Side-chain changes in a minibinder designed against the putative HNH nuclease YajD

The site on the putative HNH nuclease YajD posed a problem of mixed chemistry. Much of it consisted of loops in which nonpolar side chains lay among charged groups and exposed backbone, and a binder had to cover the former while leaving the latter with water or a polar partner. The starting point was a 70-residue helical minibinder.

Target sequence: MTLKKTCPMCGKVIDYNQKYCEECEKKYEQEKTEKNRYYDKYYRDKEGIEFYNSKEWNRVKKMVKTRDHGLCRLCLMNDKINFVDVVHHIVERKENKELALDPDNCICLCNSCHNYVHAKYKKSKREMQEILRKAMG

Starting binder sequence: MSELPDYLTEALREIFSRVPDPRFVDEASERFFEENPGLPPEDRRILRLLARQIAREQDRQRRRRRRRRR

All structures and binding effects described here were model predictions, and experiments might show something different. In each round, changes were made to the best binder so far, the incumbent, and the variant was compared with it.

Round 1 tested V19A+L50A. The binder's V19, in a loop, had only grazed target M1, while L50, in helix 3, had packed against target I81. As long as both changes were included, the binder was predicted to outbind the starting design, and it became the incumbent. A19 made no steady contact and A50 scarcely reached I81, but binder Q53 now packed on I81 and binder L4 on target L71. Binder S2 and E3 lost some contacts with target N17 and F83. The smaller residue at 50 may have made room for Q53, although neither change was tested alone.

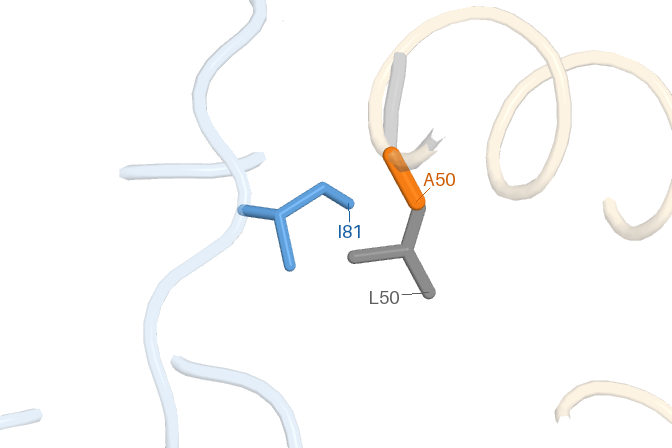
L50A beside target I81, with the old side chain in gray, the new one in orange and the target in blue. These views use one predicted model apiece and draw its polar contacts as dashes; the text counts only contacts that most of the models share.

Round 2 tested L4Q+E42Y. L4, in the binder's N-terminal loop, had packed on target L71 and F83. E42, in helix 3, had packed on and hydrogen-bonded to target H69 and formed a salt bridge with target R73. Were the binder to take on both changes, the predicted result would be a large loss of binding, so the incumbent stood. The variant could not be placed reliably on the target. Glutamine probably suited the nonpolar patch poorly, and tyrosine offered R73 no negative charge.

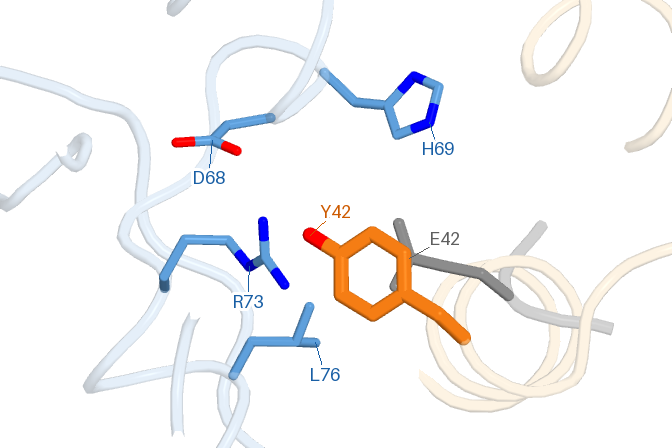
E42Y with target D68, H69, R73 and L76.

Round 3 tested F16L+S29E+A50L. The binder's F16 in helix 1 and S29 in helix 2 had no steady target contact, and A50 lay at the edge of target I81. Predicted affinity was greatly diminished versus the incumbent, which was kept. L16 and E29 remained out of contact. L50 packed on I81 again, but the binder shifted, and its Q53 lost both its packing on I81 and a hydrogen bond to that residue's backbone. This fitted the idea that leucine crowded Q53, though the other changes might have disturbed the binder's fold.

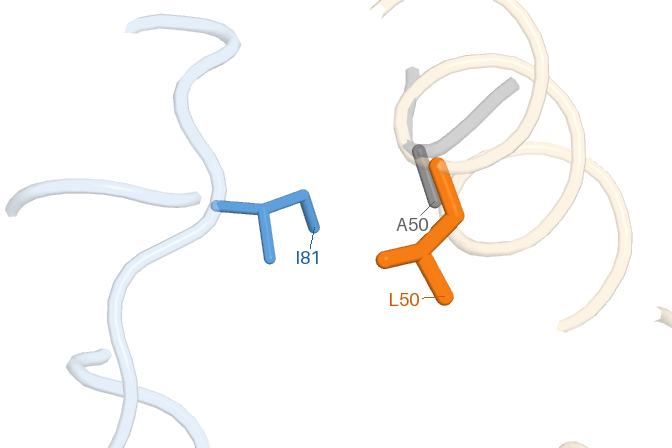
A50L beside target I81.

Round 4 tested R45Y+L49M, both in helix 3. The binder's R45 had packed on target L76, hydrogen-bonded to its backbone and formed a salt bridge with target D79. Binder L49 had packed on target D79 and I81. Evaluated against the target, the variant showed a large loss in predicted affinity and was dropped. No dependable binding position emerged. Tyrosine could not replace the charge pairing with D79, and flexible methionine may have fitted less snugly than leucine.

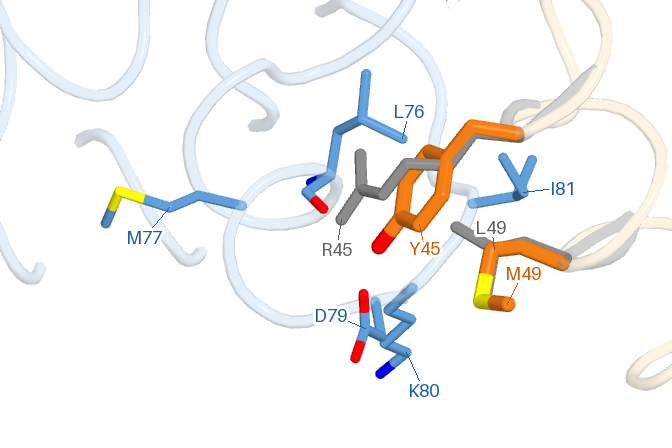
R45Y+L49M laid onto the earlier design's pose, with target L76, M77, D79, K80 and I81.

Round 5 tested R45F+L49R, replacing the same binder arginine at target L76 and D79 and the same leucine at target D79 and I81. With these changes included, the binder was predicted to fall far short of the incumbent, which remained. Its placement was again uncertain. Phenylalanine could form neither a salt bridge nor a side-chain hydrogen bond, and an arginine one helical turn away apparently did not compensate, perhaps because it brought charge against nonpolar I81.

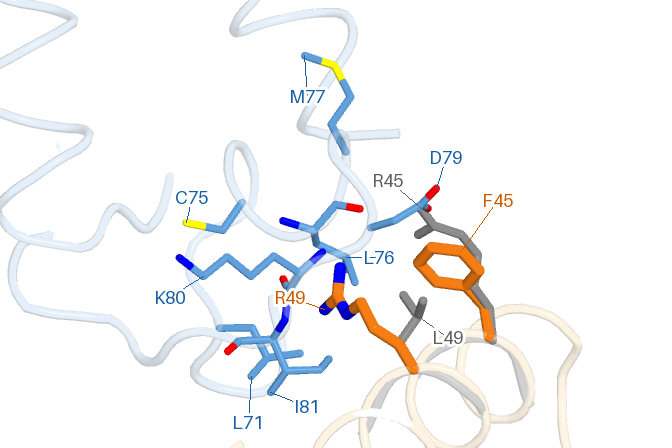
R45F+L49R laid onto the earlier design's pose, with target L71, C75, L76, M77, D79, K80 and I81.

Round 6 tested T9L+R13E+D26G. The binder's T9 and R13 in helix 1 and D26 in helix 2 all lacked steady target contacts. Taking on the three changes improved predicted binding, and the variant became the incumbent. L9 packed on target N17 and E13 on target L3, while G26 stayed out of contact. Binder L4 gained a backbone hydrogen bond to N17, binder L8 packed on target H69, and binder L12 reached target L3. Helix 1 seemed to have settled more fully onto the target, but the gain could not be assigned to one change.

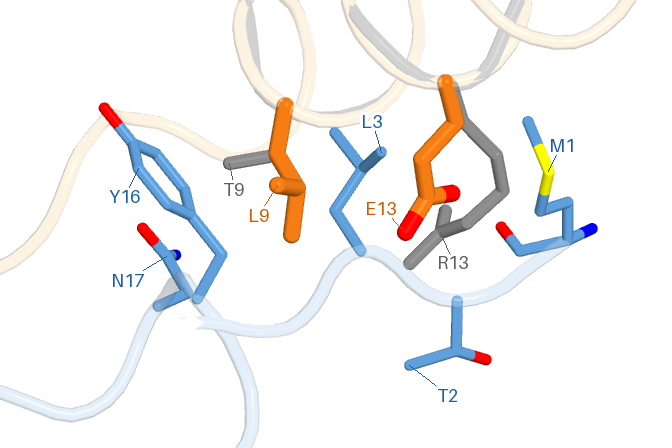
R13E+T9L with target M1, T2, L3, Y16 and N17, the old binder laid onto the new pose.

Round 7 tested E3D+Y7M+E13R. The binder's loop residue E3 had packed on target N17, Y7 in helix 1 had brushed target H69, and E13 had packed on target L3. Predicted affinity was diminished, and the incumbent was retained. D3 and R13 kept the same partners, M7 had none, and binder L8 left H69, although binder E57 gained packing on target K5. Weaker coverage of H69 may have contributed, as may a positive charge near the target's lysine-rich N-terminus.

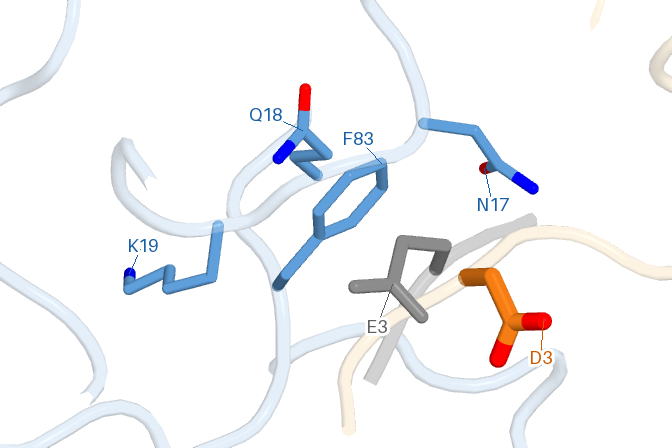
E3D with target N17, Q18, K19 and F83.

Round 8 tested E3Q+L4N. Binder E3 had rested on target N17, while L4 had packed on target Y16, L71 and F83 and made a backbone hydrogen bond to N17. The variant showed a loss in predicted affinity and was set aside. Neither new residue held a steady contact, and binder E42 lost its packing on target H69. New contacts from binder L9, E13 and A50 to target Y16, L3 and I81, respectively, did not make up the difference. Asparagine was probably too short and polar for the patch that leucine had covered.

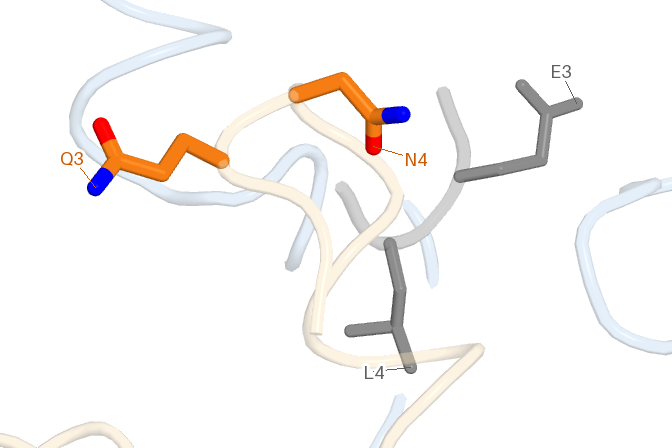
L4N+E3Q, with the old binder laid onto the new pose and no target residue close enough to be drawn.

Round 9 tested L12V+E42K. Binder L12, in helix 1, had packed on target L3 and Y16, and E42 had engaged target H69 and R73. As long as these changes were included, the binder was expected to underperform the incumbent by a wide margin, and they were not kept. No reliable complex was obtained. Lysine would have turned attraction to R73 into repulsion, and valine may have been too short to span L3 and Y16.

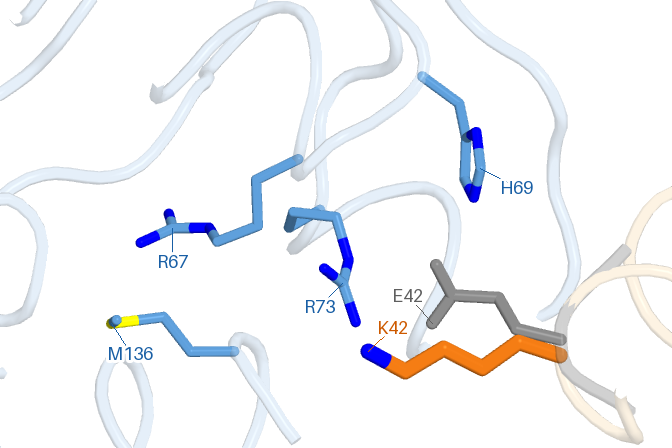
E42K with target R67, H69, R73 and M136.

Round 10 tested F16M+I46R. In this incumbent, binder F16 packed on target L3, and I46, in helix 3, lay against target H69, L71 and L76. Were the binder to adopt the pair, the predicted result would be a severe loss of binding, so the incumbent stayed. The variant had no well-defined position on the target. A long, charged arginine in a largely nonpolar hollow was the likelier cause, though the loss of the aromatic ring at 16 could also have mattered.

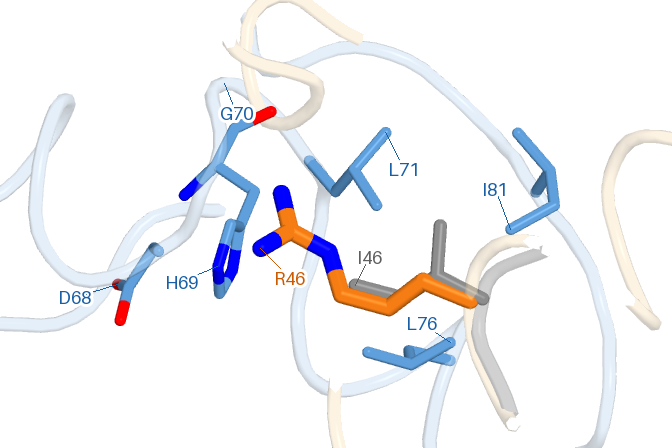
I46R laid onto the earlier design's pose, with target D68, H69, G70, L71, L76 and I81.

Round 11 tested D6E+S17A in helix 1. Binder D6 had no steady partner, and S17 only grazed target M1. Predicted affinity was retained at about the incumbent's level, and the changes were not carried forward. Neither new residue made a steady contact, consistent with conservative replacements at the periphery. Binder L8 lost its packing on target H69 at no evident cost, which suggested that this contact alone did not explain round 7.

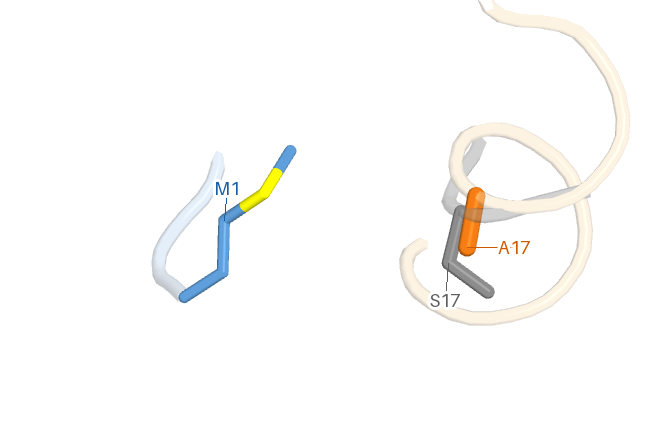
S17A beside target M1.

Round 12 tested L4N+P5S+E57N. Binder L4 had engaged target Y16, N17, L71 and F83, the adjacent loop residue P5 had packed on target H69, and E57, in helix 3, had lightly touched target T6. The variant suffered a large loss in predicted affinity, leaving the incumbent in place. The binder shifted, with N4 only brushing target T66, S5 barely reaching H69 and N57 out of contact. Binder E3 and L9 left target N17, and binder L12 left target L3. Removing both leucine and proline probably released the loop and loosened helix 1 with it.

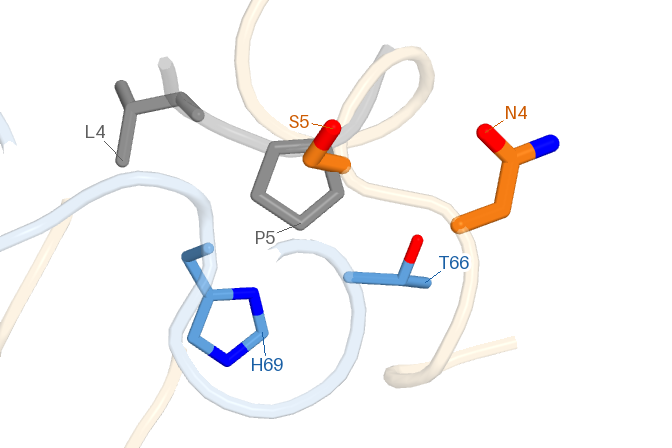
L4N+P5S with target T66 and H69, the old binder laid onto the new pose.

Round 13 tested L49Q+E57L. Binder L49 had packed on target D79 and I81, and E57 had made only marginal contact with target T6. With both included, the binder was predicted to bind far more weakly than the incumbent, which was kept. It could not be positioned with confidence. Glutamine may have covered I81 poorly, and leucine could offer no side-chain hydrogen bond near T6. Methionine, arginine and glutamine at 49 had now all accompanied large predicted losses, though always alongside another change.

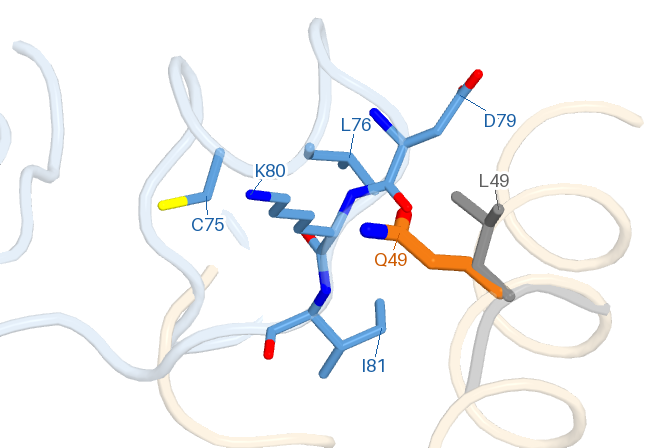
L49Q laid onto the earlier design's pose, with target C75, L76, D79, K80 and I81.

Round 14 tested Y7F+R45Q. Binder Y7 had brushed target H69, while R45 had engaged both target L76 and D79. Taking on the pair produced a large predicted loss of binding, and it was discarded. F7 had no steady partner, and Q45 still packed on L76 but lacked the hydrogen bond and salt bridge. The binder shifted, bringing its M1 onto target I81 while its E3 and L4 lost contacts with target N17 and its L8 left H69. Together with rounds 4 and 5, this suggested that packing at 45 was insufficient without arginine's polar interactions.

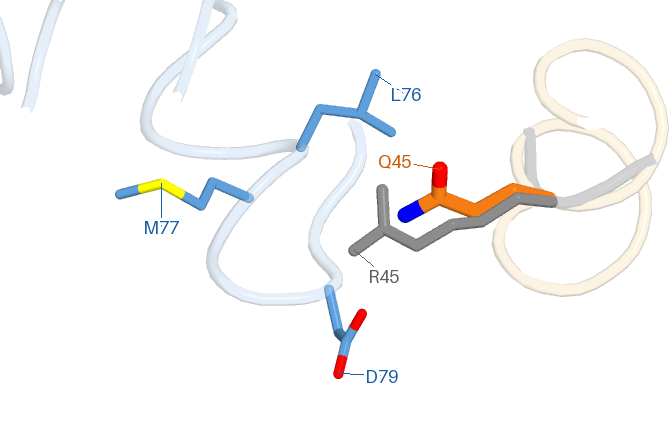
R45Q with target L76, M77 and D79.

Round 15 tested E3A+I54L. Binder E3 had packed on target N17, and I54, in helix 3, on target Y16. Predicted affinity improved over the incumbent, and the variant replaced it. A3 kept the N17 contact, suggesting that this packing needed no long acidic side chain. L54 reached target L3 and K5 as well as Y16, and binder E57 packed on K5 and hydrogen-bonded to target T6, including its backbone. Leucine, which branches farther from the backbone than isoleucine, may have seated helix 3 better against this strand, although its effect was not isolated.

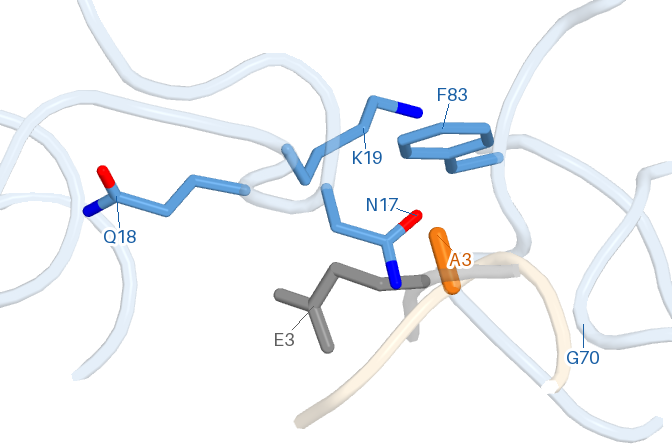
E3A with target N17, Q18, K19, G70 and F83.

Round 16 tested L9V+E13K. Binder L9 had packed on target N17, and E13 on target L3. The variant showed a loss in predicted affinity, and the incumbent stood. Both new residues kept those partners, but binder L54 and E57 lost their packing on target K5, and E57 lost its hydrogen bond to the backbone of target T6. The local contacts did not explain these distant losses. As in round 7, a positive charge at 13 may have been unfavorable near the target's N-terminal lysines, and valine also tends to support a helix less well than leucine.

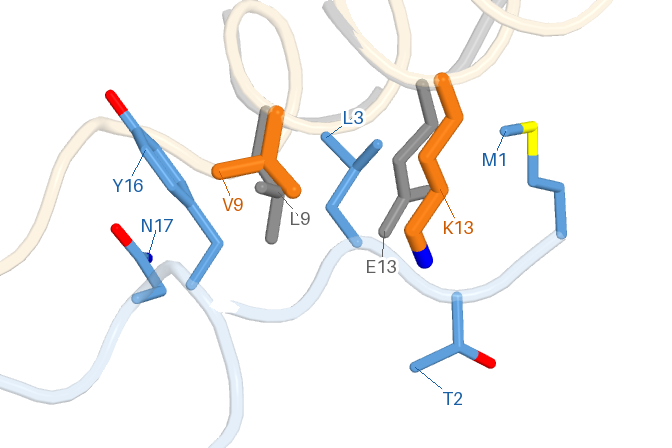
E13K+L9V with target M1, T2, L3, Y16 and N17.

The best design overall was the round 15 variant, which carried E3A+T9L+R13E+V19A+D26G+L50A+I54L. Its interface was modelled with confidence, and it was predicted to bind far better than the starting design.

Final binder sequence: MSALPDYLLEALEEIFSRAPDPRFVGEASERFFEENPGLPPEDRRILRLAARQLAREQDRQRRRRRRRRR

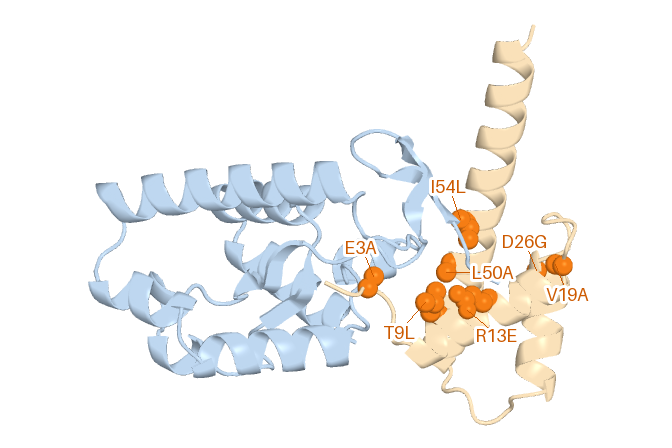
The final complex, with the target in pale blue, the binder in pale orange and the side chains that differ from the start as orange spheres.

Because changes were always tested in groups, preferences at single positions remained inferences. The predictions favored a helix 3 that matched the target's mixed chemistry, with an acidic E42 for target H69 and R73, a basic R45 for target L76 and D79, and aliphatic I46 and L49 over target L71, L76 and I81. Binder D43 supplied a further hydrogen bond to H69. A small A50 with a polar Q53 suited target I81, while L54 and the hydrogen-bonding E57 suited the stretch around target L3, K5 and T6. In the binder's N-terminal region, the predictions favored L4 against target Y16, L71 and F83, P5 against target H69, and L9, L12, F16 and an acidic E13 along target L3, Y16 and N17. They weighed against removing the charges at binder positions 42 and 45, placing polar or charged side chains at 4, 46 or 49, restoring bulk at 50, and introducing a positive charge at 13.